Designing a nanobody against the antitoxin RelB

How does a binder grip a surface where greasy side chains lie among charged ones? It has to cover the first kind without stranding the second away from water or a partner. That is the problem posed by this site on the bacterial addiction module antitoxin RelB. Every structure and binding effect here is computed, not measured.

Target sequence: MYKIEYVESVQDDLLDISKSNKERIRRAIEKKLATNPIEFGQPLQYSLKGLRRLRVGDYRIIFQIEENKKVVLVVKIGHRKEVYG

Starting nanobody: QVQLVESGGGLVQPGGSLRLSCVASGFTLSSSNVVAFGWFRQAPGKEREGLSLILPSSPGLTSYSDSVKGRFTISRDNAKNTVYLQMNSLKPEDTAVYYCVALLLIREGERFYWGQGTQVTVSS

Backbone model:
Amino acid sequence: MYKIEYVESVQDDLLDISKSNKERIRRAIEKKLATNPIEFGQPLQYSLKGLRRLRVGDYRIIFQIEENKKVVLVVKIGHRKEVYG
Amino acid sequence: QVQLVESGGGLVQPGGSLRLSCVASGFTLSSSNVVAFGWFRQAPGKEREGLSLILPSSPGLTSYSDSVKGRFTISRDNAKNTVYLQMNSLKPEDTAVYYCVALLLIREGERFYWGQGTQVTVSS
């Protein structure tokens, strides 16, 4: 079981996400990333040993795994059709 | 449009140091859609090798490949819109083209943007 941690900027990522989509994302993180983040997270091409993606509908959860600490660090939550400026 | 332009490469003796710069245009390093910055290199006839990654978080969450850990340091300066790679204790094996990379979330999903590369040659 991996501990889920979030970088501080993810708080801002969540501000514009509906309650139902936040719950959908939370469930996916708990079911998939807390249990088997290697299997469920797809490595990003050219990623230096760490960045992986989980797709939840139109949302992308970008994270890395700190295996020796058993931590999944979520670094970004974003919607594929939205551009943050 | 998004561009990354590397500079600071050149010829250096073994044991020397270089500082690479990567100036971004078309976005700011602090933009909310930025996921990460990194440095890669490619030597002739070899696959592209990831060297370092820096996340936009304030504590400077960074990672390094084993081949450069302790010798190279990634950093950024948001005011200059620039990412750096400080390379110390250079070896002939570090000879390669060095690429800056940015990972952004855009409408099509996640996308890597690459610079043109800057040559680093470590030789006597």
């Amino acid at each position: 079981m991996y501990k889920i941690e979030y970088v501080e900027s993810v708080q801002d990522d969540l501000l514009d996400i509906s309650k139902s989509n936040k719950e959908r994302i939370r469930r996916a993180i708990e079911k998939k990333l807390a249990t088997n983040p290697i299997e469920f997270g797809q490595p990003l091409q050219y990623s230096l040993k760490g960045l992986r993606r989980l797709r939840v509908g139109d949302y992308r959860i970008i994270f890395q795994i700190e295996e020796n600490k058993k931590v999944v660090l979520v670094v970004k939550i974003g919607h594929r059709k939205e551009v943050y400026g | 449009q998004v561009q990354l332009v590397e500079s600071g490469g050149g010829l250096v003796q073994p044991g020397g140091s270089l500082r690479l710069s990567c100036v971004a245009s078309g976005f700011t390093l602090s933009s909310s859609n930025v996921v990460a910055f990194g440095w890669f290199r490619q030597a002739p006839g070899k696959e592209r090798e990831g060297l370092s990654l820096i996340l936009p978080s304030s504590p400077g969450l960074t990672s390094y490949s084993d081949s450069v850990k302790g010798r190279f340091t990634i950093s950024r300066d948001n005011a200059k819109n620039t990412v750096y790679l400080q390379m110390n204790s250079l070896k002939p094996e570090d000879t390669a083209v060095y690429y800056c990379v940015a990972l952004l979330l855009i409408r099509e999903g996640e996308r890597f943007y690459w610079g043109q590369g800057t040559q680093v040659t470590v030789s006597s």

Numbering is sequential along each chain, not by an antibody scheme. All replacements are in the binder, whose loops are CDR1, CDR2 and CDR3. Each design is compared with the template, the best design so far.

1. What follows from I to T at position 106 and F to N at position 112, both in CDR3? Prediction: little changes, and the template stays. N112 gives up the ring's packing against target L44, Q45 and Y46, while position 106 only grazes the target either way. The contacts do not explain why this loss is tolerated.

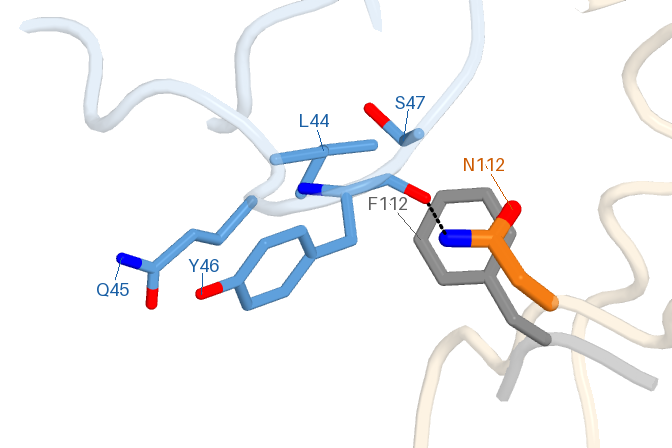
F to N at position 112 beside target L44, Q45 and Y46, with the old side chain gray, the new orange and target residues blue. In every panel, a dashed line is a polar contact in that particular model; the text counts only contacts that most of the models share.

2. What about I to W at position 106? Prediction: the modelled interface holds level. Isoleucine brushes target R80, whereas tryptophan rests against target Y84, but the added contact brings no evident advantage and is not kept.

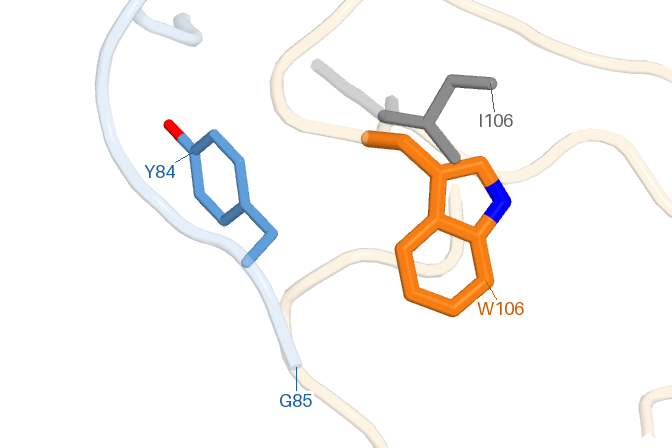
I to W at position 106, with target Y84 and G85.

3. How does L to R at position 104 fare alongside I to T at position 106? Prediction: it ties with the template, which remains. Neither side chain at CDR3 position 104 steadily reaches the target, and T106 skims target R80 as isoleucine does.

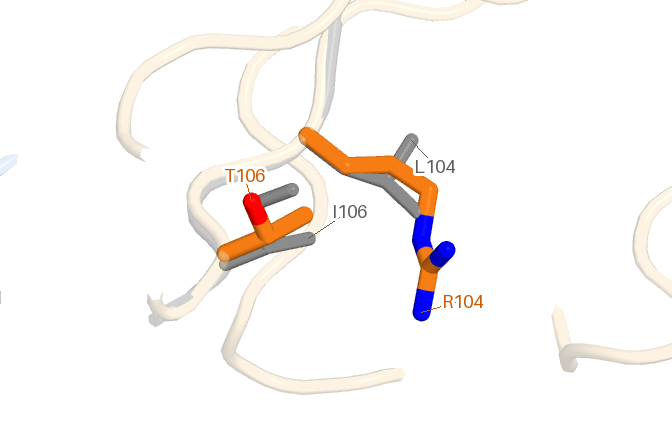
L to R at position 104 and I to T at position 106, with no target residue near enough to draw.

4. What comes of S to Y at position 32, V to R at position 35, L to T at position 105 and E to S at position 110? Prediction: the effect is strongly negative. The design has no reliable placement, so its contacts are unknown. In the template, CDR1's V35 lies against target I62 and K76, and CDR3's E110 forms salt bridges with target R53 and R60. Adding positive charge and removing negative charge here plausibly hurts, though no replacement is isolated.

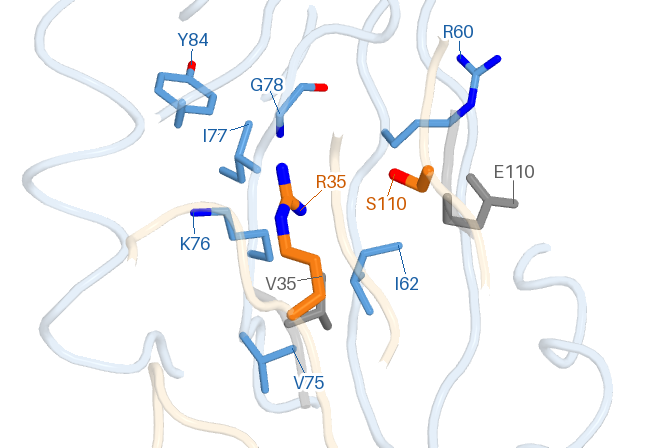
V to R at position 35 and E to S at position 110, overlaid on the template's pose near target R60, I62 and K76.

5. And S to Y at position 32 with P to G at position 56? Prediction: the modelled interface improves, making this the template. In CDR1, Y32 retains a backbone hydrogen bond to target K76 and adds packing against target V83. In CDR2, G56 lightly meets target V7, S9 and V75, where proline has no stable contact. Binder V34 and S57 gain hydrogen bonds to target K76, and S57 another to target S9. Glycine may let the loop settle, but the credit belongs to the pair.

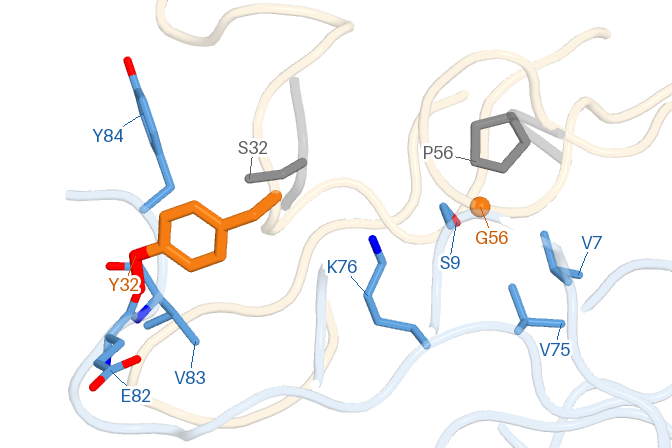
S to Y at position 32 and P to G at position 56, with target S9, K76 and V83.

6. What does L to R at position 55 do in CDR2? Prediction: computed affinity falls sharply. Arginine keeps leucine's contact with target V75 and adds a hydrogen bond to target Q64, but binder V34 and S57 lose their backbone bonds to the target. Accommodating a long, charged side chain probably shifts both loops.

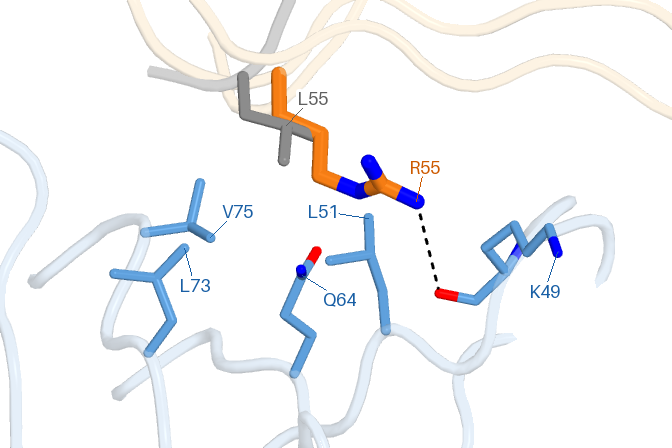
L to R at position 55, with target L51, Q64 and V75.

7. What happens with P to G at position 59, L to R at positions 61 and 104, and F to N at position 112? Prediction: the design outperforms the template in silico and succeeds it. In CDR2, R61 keeps contact with target V7, adds L73 and forms salt bridges with target E5 and E66, suiting arginine's greasy stem and charged tip. Position 59 still grazes target E8. R104 now bonds to the backbone of target G85, and N112 trades some packing for a bond to the backbone of target Y46. Their separate shares are unknown.

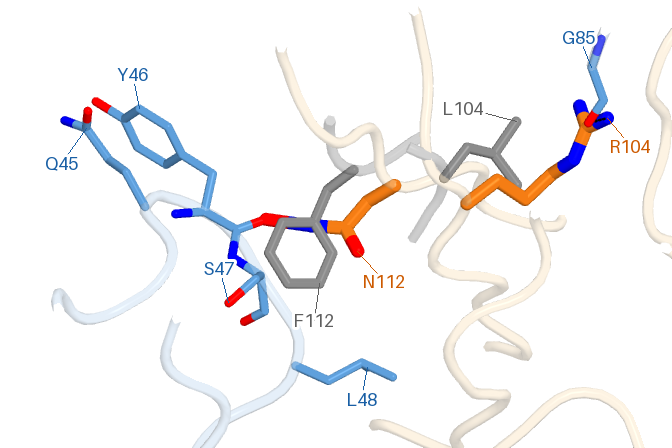
F to N at position 112 and L to R at position 104, with target Y46, S47 and G85.

8. How do L to V at position 103 and E to D at position 108 affect CDR3? Prediction: the effect is neutral, and neither is kept. V103 settles against target L48, which leucine only brushes. D108 preserves the salt bridge and backbone hydrogen bond with target R80.

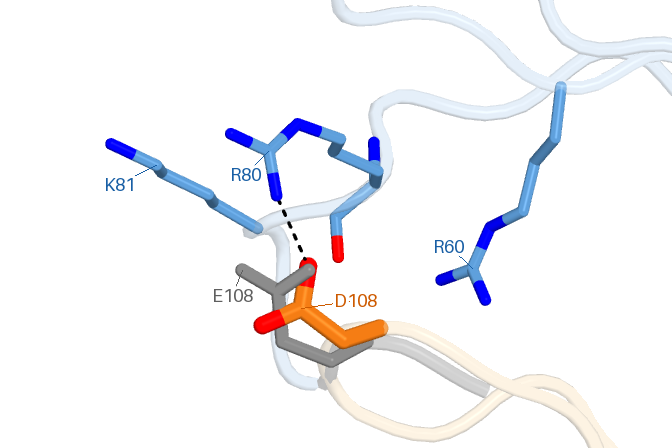
E to D at position 108, with target R60, R80 and K81.

9. What of V to S at position 35? Prediction: the modelled interface deteriorates greatly. Serine still meets target K76 but loses I62, and hydrogen bonds from binder S57, R104 and E108 disappear. Valine's branched, nonpolar side chain apparently seats the binder in a way that supports distant contacts.

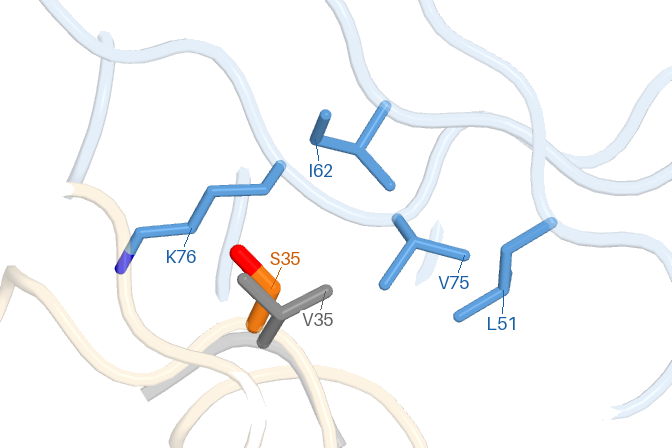
V to S at position 35, with target I62 and K76.

10. And N to S at position 33, also in CDR1? Prediction: the effect is positive, and this becomes the template. Serine fits against target Y84, which asparagine merely skims. Neighbouring Y32 gains packing with target D13 and a hydrogen bond to the backbone of target I77, suggesting that the smaller residue lets the loop sit closer.

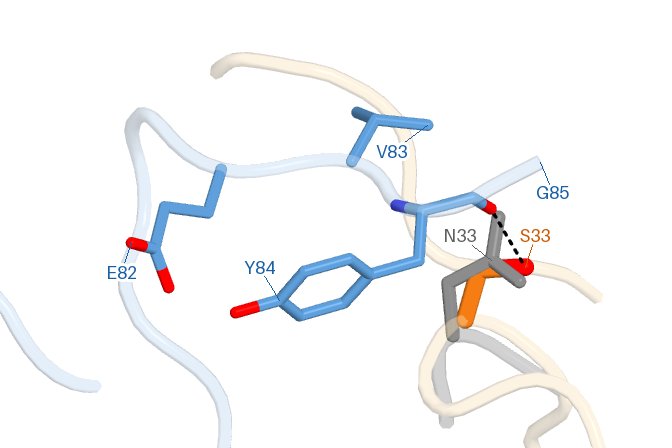
N to S at position 33, with target V83, Y84 and G85.

11. What results from Y to S at position 32, G to P at position 56, I to T at position 106 and N to L at position 112? Prediction: modelled affinity falls steeply. S32 lacks tyrosine's contacts with target D13, I77 and Y84, and P56 has no steady partner. T106 keeps a backbone bond to target R60, while L112 exchanges a hydrogen bond to target S47 for packing against Y46. Binder V34 and S57 lose backbone bonds, so undoing design 5 is a likely cause.

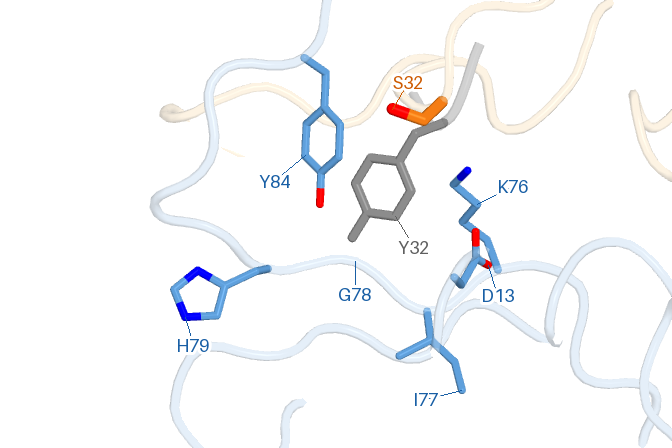
Y to S at position 32, with target D13, I77 and Y84.

12. How does S to W at position 33 compare? Prediction: it underperforms in silico. Tryptophan loses serine's fit against target Y84 and hardly reaches V83, while binder Y32 leaves target D13 and I77. With serine also ahead of asparagine, this position seems to prefer a small residue.

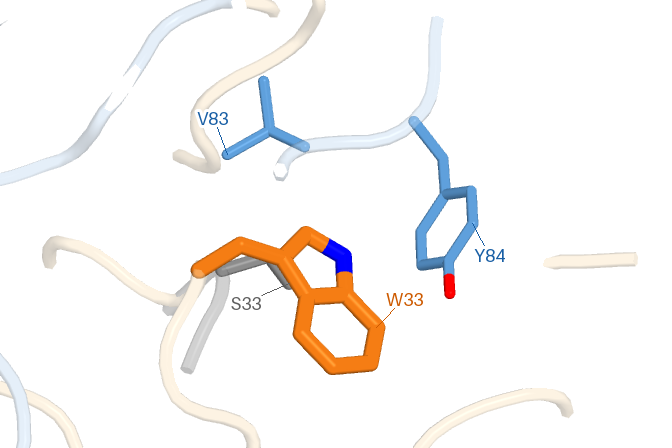
S to W at position 33, with target V83 and Y84.

13. What about V to Q at position 35 with E to Y at position 108? Prediction: a large negative effect. Q35 still lies against target I62 and K76, but binder Y32 and V34 each lose a hydrogen bond. Y108 covers target R80 and K81 without the salt bridge. Either a disturbed CDR1 or the missing charge could be responsible.

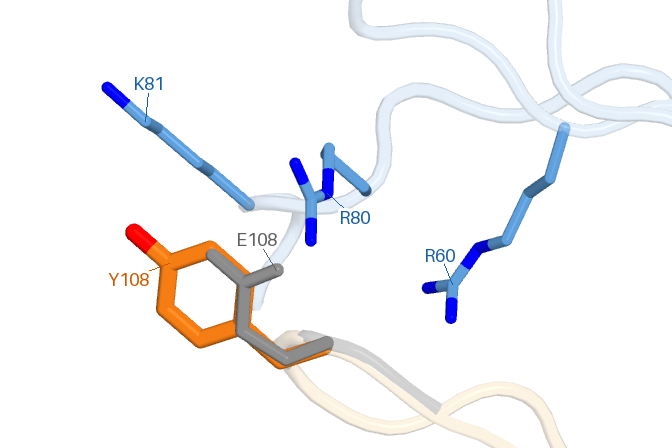
E to Y at position 108, with target R80 and K81.

14. What does E to D at position 108 do alone? Prediction: expected affinity is about unchanged, so glutamate stays. Aspartate loses packing against target R80 but retains the salt bridge and backbone bond, which seem to matter more than length.

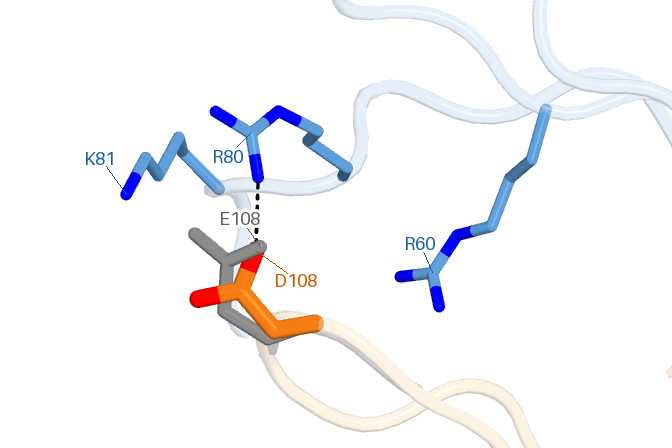
E to D at position 108, beside target R60, R80 and K81.

15. And R to Y at position 107 in CDR3? Prediction: a draw in silico, leaving the template in place. Tyrosine keeps contact with target K81 and adds V83, while binder Y32 moves from target D13 and I77 to D12. Gain and loss may cancel.

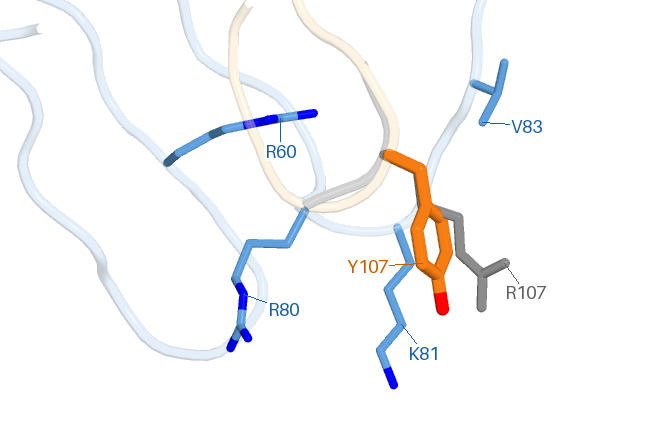
R to Y at position 107, with target K81 and V83.

16. What follows from A to S at position 36, S to H at position 57, R to N at position 107 and G to E at position 109? Prediction: the modelled interface deteriorates severely. Position 36 remains marginal, and H57 adds a hydrogen bond to target D12. However, N107 loosens from target K81, and E109 loses glycine's backbone bond to target R60. These CDR3 losses may outweigh the gain.

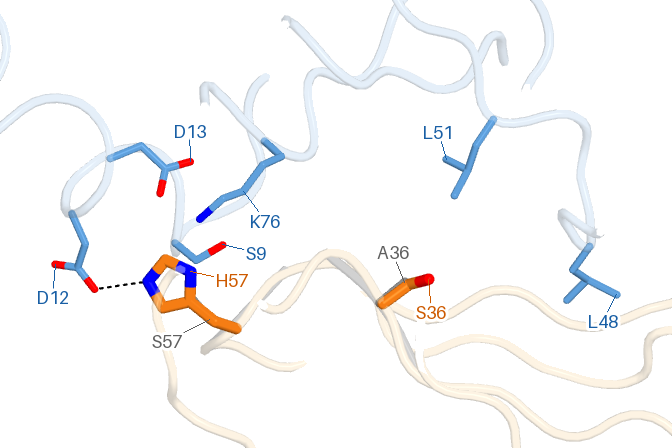
S to H at position 57 and A to S at position 36, with target S9, D12 and L51.

17. How about S to N at position 57, S to D at position 58, L to I at position 105 and G to E at position 109? Prediction: the design underperforms by a wide margin in silico. N57 bonds to target K76 instead of S9, and D58 brings like charge near target D12. I105 shifts from target R60 and K76 to I62. E109 loses hold of target R60, and binder I106 and E108 lose backbone bonds. Removing G109 is again a suspect, though never tested alone.

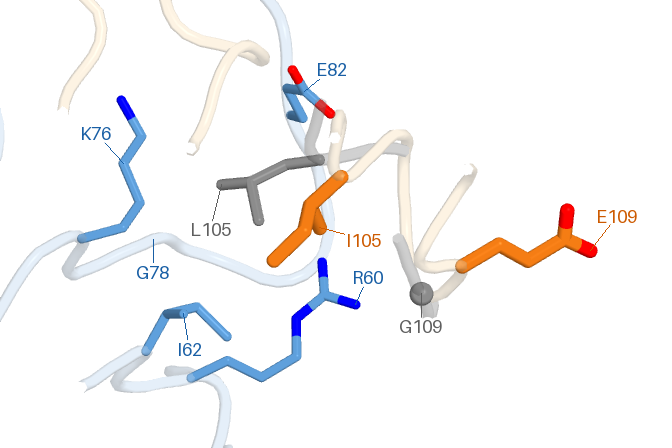
L to I at position 105 and G to E at position 109, with target R60, I62 and K76.

Design 10 is the best overall, with a confidently modelled interface, and far outperforms the start in silico. It carries forward Y32, S33, G56, G59, R61, R104 and N112.

Final sequence: QVQLVESGGGLVQPGGSLRLSCVASGFTLSSYSVVAFGWFRQAPGKEREGLSLILGSSGGRTSYSDSVKGRFTISRDNAKNTVYLQMNSLKPEDTAVYYCVALRLIREGERNYWGQGTQVTVSS

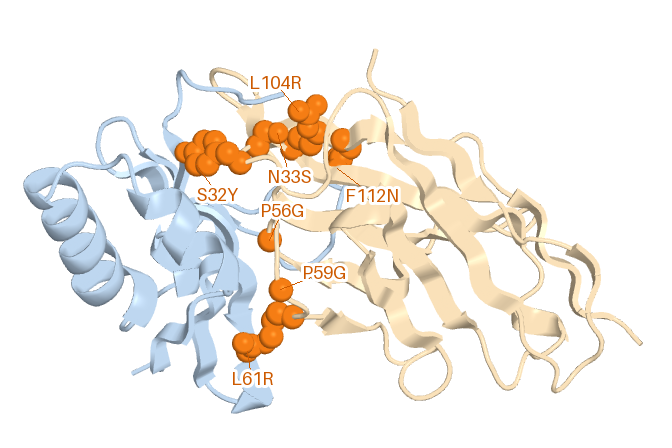
The final complex, target pale blue and binder pale orange, with side chains that differ from the start as orange spheres.

So what does this target want? The predictions favor nonpolar side chains over its strands: binder V35 on target I62 and K76, and binder L55 on target V75. In CDR1 they favor a small residue at position 33 against target Y84 and, on evidence from combined replacements, tyrosine at 32.

They also favor complementary charges, although none is tested in isolation: binder R61 beside target E5 and E66, either acid at binder position 108 beside target R80, and binder E110 beside target R53 and R60. Binder positions 106 and 107 tolerate some variety.

The predictions argue against polar replacements at binder positions 35 and 55, bulk at 33 and, less certainly, an acid at 58 or losing glycine at 56 or 109. Throughout, they favor preserving the backbone hydrogen bonds to target S9, R60, K76 and R80, whose loss repeatedly accompanies a poorer modelled interface even when a new side chain finds a partner.